# Mutating a helical minibinder against an ImmA/IrrE family metallo-endopeptidase

A glutamine on a strand of the target met both helices of the starting binder and formed a hydrogen bond with each. The target was an ImmA/IrrE family metallo-endopeptidase from Bacillales, and the minibinder had 73 residues.

Target sequence: MKEWILIFTRDSIKEEVNAIIDHYQTNDVYKLCNRFCIKIQASDLGQAKGILQYCYAQPLIHINPRVKNKNFCIAYMLGHFFFNFNPDQSVLFIKMNNPETIVFATELVLTDEILFSQLSKISTISLKEIASFFNLPIQAIKIKLDGISNNRIIFSCI

Starting binder: NLLEEAIKAAHEIYLALIRILYEIDDKLDKMDEDDDADEDEKKIYEKLKKIVMDEANFVNDIINKLFEIVESQ

All structures and mutation effects were inferred from computed models rather than measured. Each variant was built on the best design so far, called the baseline, and compared with it.

## H11L and M53R

H11L and M53R gave a far poorer predicted binder than the baseline. On binder helix 1, His11 had packed against and hydrogen-bonded to target Gln53, which leucine only grazed. On helix 2, Met53 had rested on target Val91 and Leu92, whereas charged arginine left that nonpolar patch and just brushed target Ser90. Either loss could have been responsible.

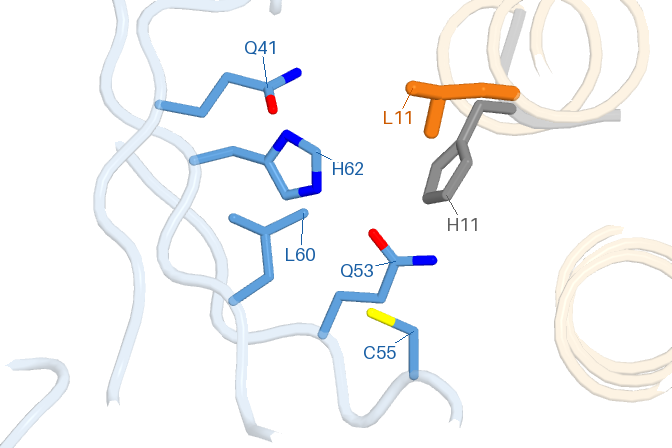
H11L near target Gln53 and His62, with the old side chain gray, the new one orange and target residues blue. In every panel, a dashed line is a polar contact in that particular model; the text goes by what most predictions agree on, which may be fewer bonds.

## Y22K and E68D

Predicted binding by the Y22K, E68D variant fell far behind the baseline. Tyr22, on binder helix 1, had lain against target Gln47, Ala48, Ile94 and Lys95, while Glu68, on helix 2, scarcely reached target Tyr56. The variant could not be placed reliably. Trading a broad ring for a positive charge beside target Lys95 seemed the likelier cause.

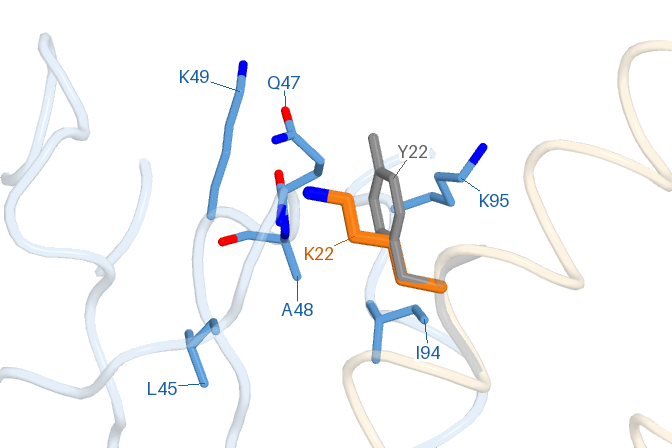
Y22K laid onto the baseline pose, with target Gln47, Ala48, Ile94 and Lys95.

## L15Y and R19H

Carrying L15Y and R19H, the binder was severely impaired in modelled binding. On its first helix, Leu15 had touched target Ser43 and His62, and Arg19 had run along the target's Asp44–Gly46 loop, hydrogen-bonding to the Asp44 backbone. No trustworthy complex emerged, though histidine plausibly lacked the reach for that bond.

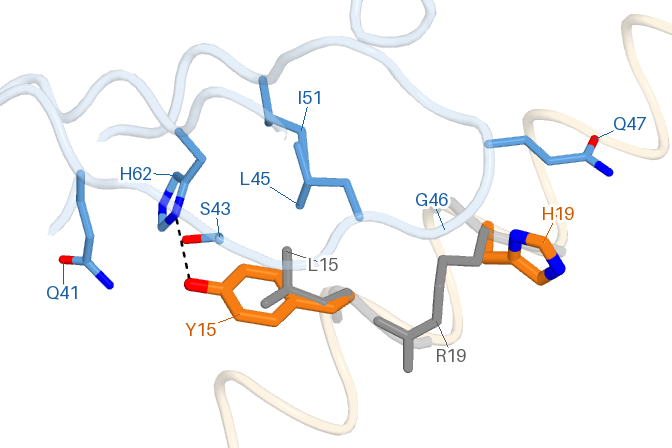
L15Y and R19H beside target Ser43, Leu45, Gly46 and His62.

## R19E and E68L

With R19E and E68L, the target was predicted to be held far more weakly. The binder's placement became uncertain, leaving no new contacts to interpret. Unlike binder Arg19, glutamate could not donate a hydrogen bond to the backbone of target Asp44, and that acidic residue may also have repelled it.

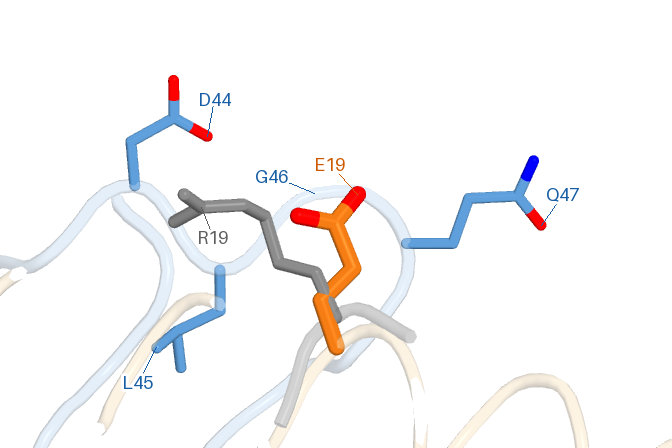
R19E by the target loop from Asp44 to Gln47.

## I18M and N60Q

I18M and N60Q made a much poorer predicted binder. On binder helix 1, Met18 kept isoleucine's contacts with target Ile51 and Val91 and added Phe93. On helix 2, Gln60 kept asparagine's hydrogen bonds to target Gln53 and the Tyr54 backbone. However, binder Leu15 lost target Ser43, and binder Asn64 lost target Cys55. A longer side chain may have shifted the fit, but the contacts did not explain so large a drop.

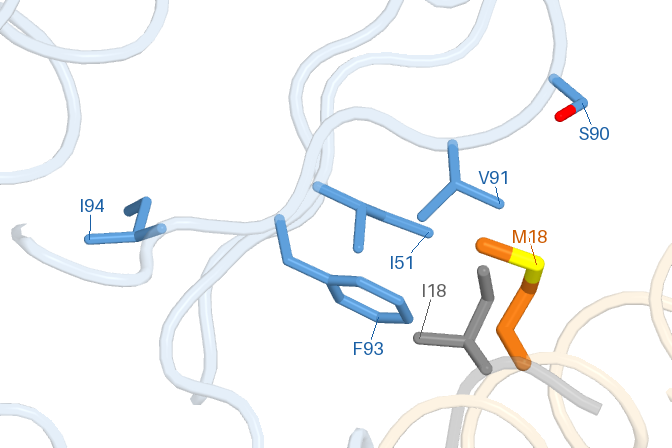
I18M among target Ile51, Val91 and Phe93.

## R19L and E68K

Computed binding by the R19L, E68K variant trailed the baseline by a wide margin. Again, no dependable pose was found. Leucine offered nonpolar bulk but could not replace the hydrogen bond from binder Arg19 to the target loop. Three different replacements now pointed to that arginine's importance, although each came with a second mutation.

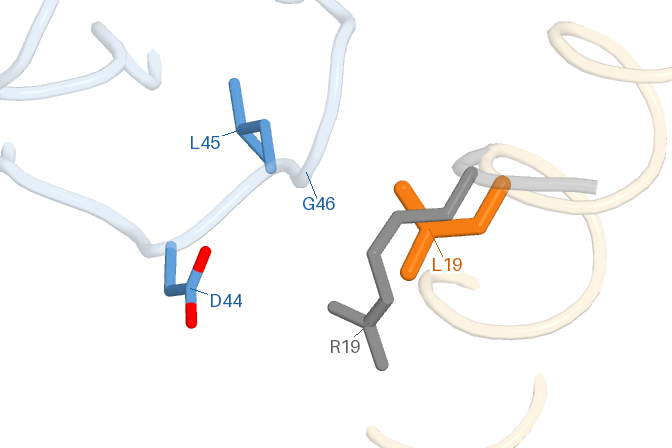
R19L next to target Asp44, Leu45 and Gly46.

## D29Y and E68F

Bearing D29Y and E68F, the binder was impaired in predicted binding. Asp29, on its first helix, had formed a salt bridge with target Lys95, which tyrosine hardly reached. Binder Phe68 gained packing against target Tyr56, but binder Leu21 and Tyr22 lost target Ile94 and Lys95, respectively. The new aromatic contact apparently did not offset these losses.

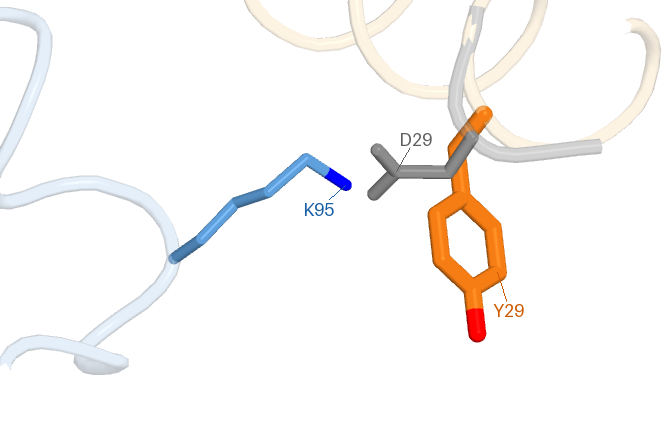
D29Y opposite target Lys95.

## H11M and F67Y

With H11M and F67Y, the target was expected to be held more tightly. Binder Met11 gave up histidine's hydrogen bond but still packed against target Gln53, perhaps because its flexible chain fitted where branched leucine had not. On binder helix 2, Phe67 had touched target Tyr56, whereas Tyr67 made no consistent contact. The contacts did not explain the gain or single out either mutation. Both entered the baseline.

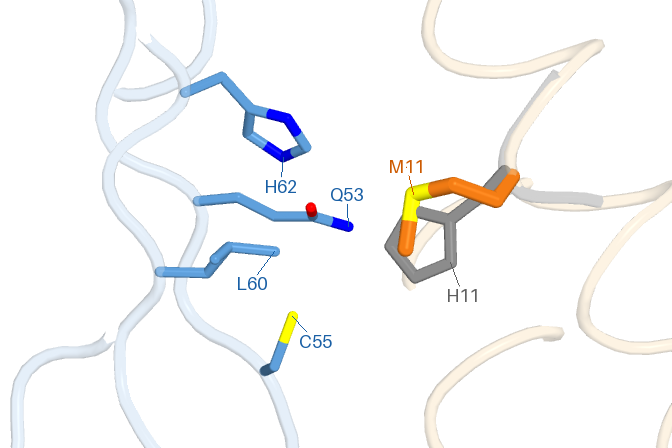
H11M with target Gln53, Cys55, Leu60 and His62.

## L21E and A56M

L21E and A56M produced a far poorer predicted binder than the new baseline. Neither binder Leu21 (helix 1) nor Ala56 (helix 2) had a stable target contact in that baseline. Glutamate now met target Leu92 and methionine skimmed Ser90, while packing was lost at target Ile51, Asp44 and Lys95. A charge against a nonpolar patch may have unsettled the first helix.

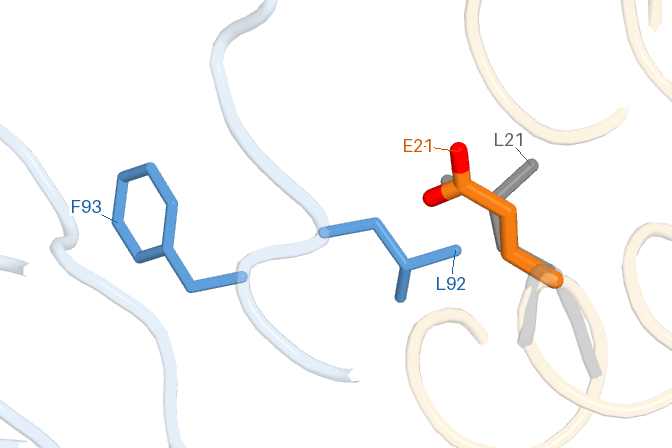
L21E beside target Leu92 and Phe93.

## L15V and N60S

Modelled binding by the L15V, N60S variant lagged far behind the baseline. Binder Val15 kept target Ser43 but lost His62, and binder Ser60 bonded to target Gln53 but no longer to the Tyr54 backbone. Both side chains appeared too short, and new packing by binder Met11 on target Leu60 and His62 did not compensate.

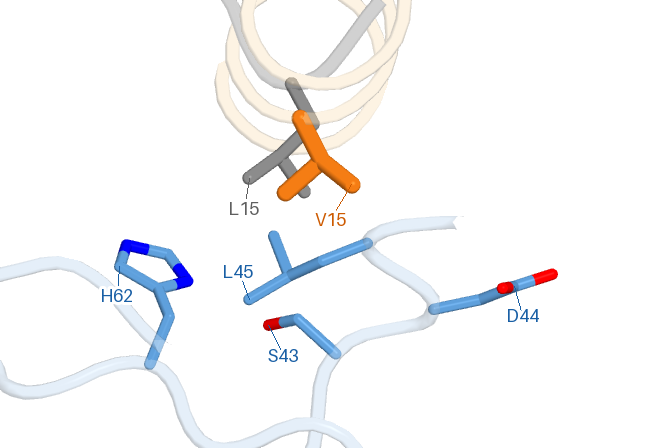
L15V near target Ser43 and His62.

## E55L and N60Q

Carrying E55L and N60Q, the binder was improved in predicted binding. Its Gln60 kept both hydrogen bonds and added packing against target Gln53. Binder Tyr67 gained target Cys55, although binder Tyr14 and Asn64 lost packing on target Ile51 and Tyr56, respectively. Position 55, on binder helix 2, had no persistent target contact before or after, so any effect there was probably indirect. N60Q had fared badly alongside I18M, suggesting that its partner mutation or the background mattered. E55L and N60Q were both carried forward.

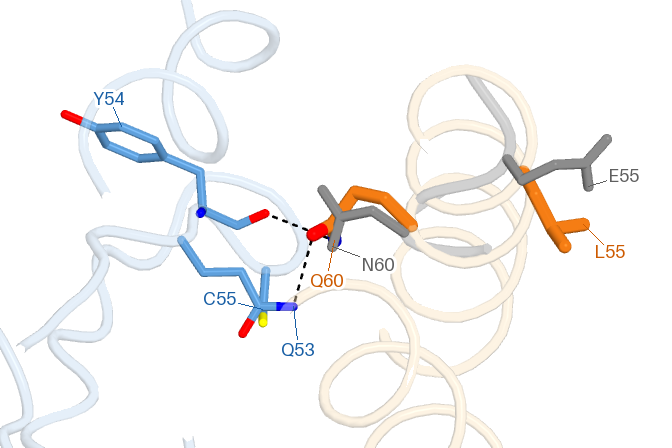
N60Q and E55L, with target Gln53, Tyr54 and Cys55.

## M31L and A56K

With M31L and A56K, the target was predicted to be held about as tightly as by the updated baseline. Position 31, on binder helix 1, stayed out of the interface, and binder Lys56 only grazed target Ser90. Binder Asp25 lost its packing on target Lys95 at no evident cost. Neither mutation was kept.

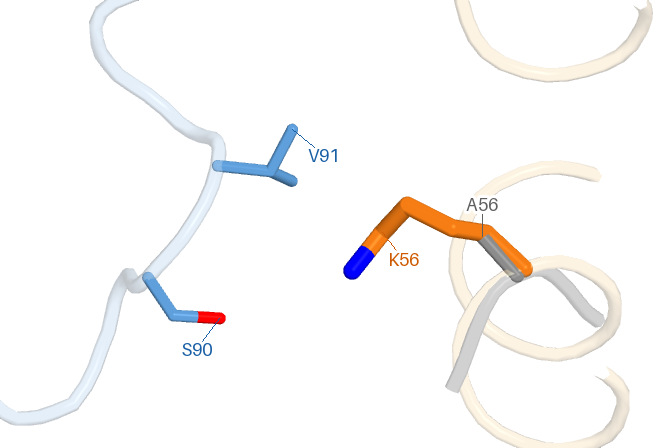
A56K near target Ser90 and Val91.

## M11D and I63Y

M11D and I63Y gave a much poorer predicted binder. Binder Met11 had packed against target Gln53, while Ile63, on binder helix 2, lightly touched target Gln53 and Cys55. The variant had no reliable placement. A partly buried charge or a crowding ring could each have disrupted this area.

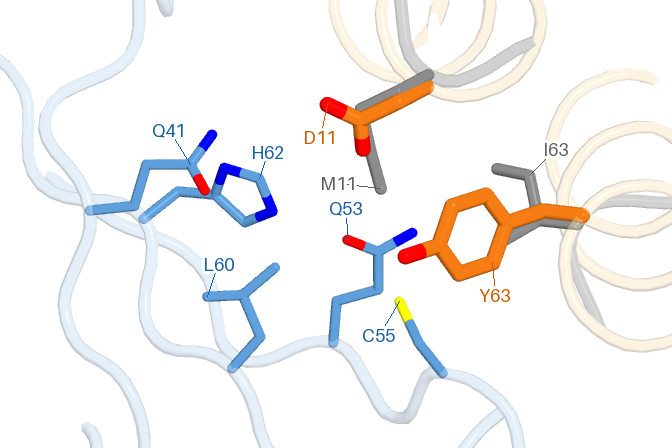
M11D and I63Y laid onto the baseline pose, with target Gln53, Cys55 and Leu60.

## L15Y and D25Q

Predicted binding by the L15Y, D25Q variant fell far short of the baseline. Binder Tyr15 retained target Ser43 and His62 and added a hydrogen bond to target Gln41. On the same helix, Gln25 packed against target Lys95 as aspartate had. These contacts left the drop unexplained, although both variants containing L15Y had fared badly.

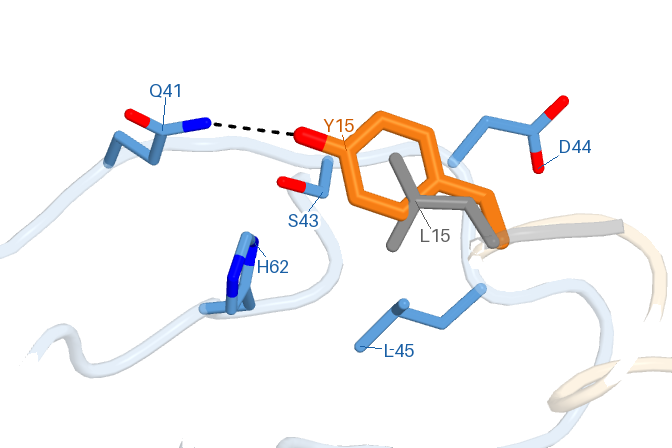
L15Y with target Gln41, Ser43 and His62.

## Q60N and Y67L

Bearing Q60N and Y67L, the binder was impaired in computed binding. Its Asn60 preserved both hydrogen bonds but lost packing on target Gln53, and its Leu67 kept target Tyr56 but lost Cys55. Binder Asn64 picked up packing on target Cys55 and Tyr56, apparently too little to make up for the smaller side chains.

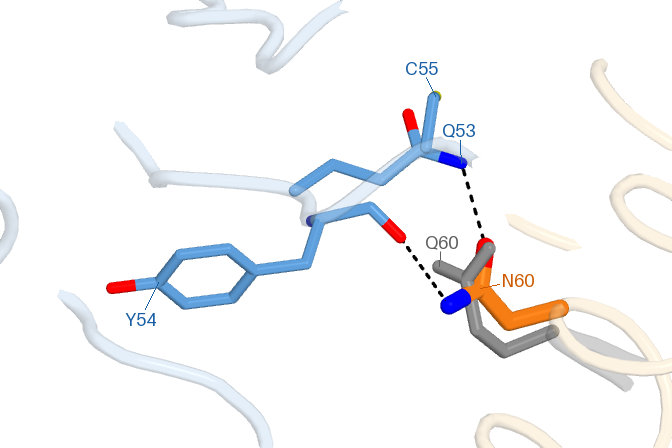
Q60N along target Gln53, Tyr54 and Cys55.

## R19F and Y22F

With R19F and Y22F, the target was expected to be held much more weakly. Binder Phe19 still touched target Leu45 and Gly46 but lost Asp44, including the backbone hydrogen bond. Binder Phe22 lost target Lys95, which also exchanged a salt bridge with binder Asp26 for one with Asp25. Much of the packing survived, suggesting that one or both missing polar groups mattered.

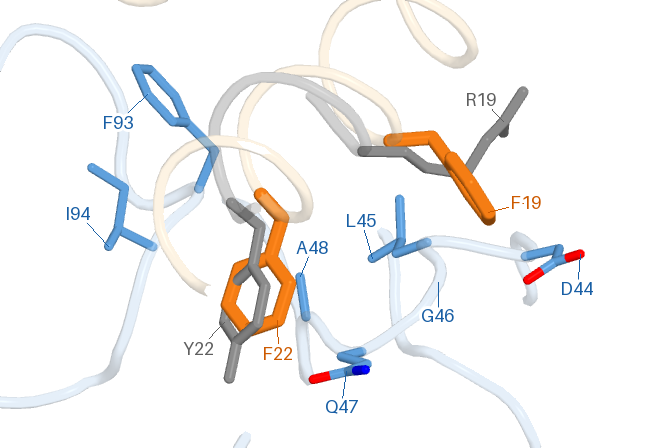
R19F and Y22F with the target's Asp44–Ala48 loop and Ile94.

## The final design

The best design carried H11M, E55L, N60Q and F67Y. It had a confidently modelled interface and was predicted to bind better than the starting design.

Final binder: NLLEEAIKAAMEIYLALIRILYEIDDKLDKMDEDDDADEDEKKIYEKLKKIVMDLANFVQDIINKLYEIVESQ

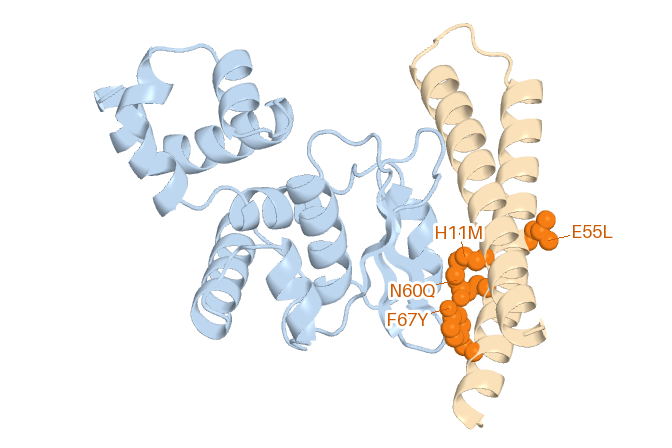
The final complex, with the target pale blue, the binder pale orange and the side chains changed from the start as orange spheres.

## What this target wants from a binder

Because mutations came in pairs, the preferences at single positions remained inferences. On binder helix 1, the predictions favored Arg19 as a long hydrogen-bond donor to the target's Asp44 backbone, and Tyr22 as a polar-tipped ring against target Gln47, Ala48, Ile94 and Lys95. They also favored keeping medium-sized aliphatic residues at binder positions 15 and 18, and acids at 26 and 29 to pair with target Lys95.

Along the target's Gln53–Tyr56 stretch, the favored binder offered a flexible nonpolar Met11, a Gln60 that both packed and hydrogen-bonded, and an aromatic Tyr67.

The predictions disfavored variants that replaced binder Arg19 or Tyr22, put acids at positions 11 or 21, shrank or enlarged Leu15, or shortened residue 60. Extra contacts alone were no assurance of better predicted binding.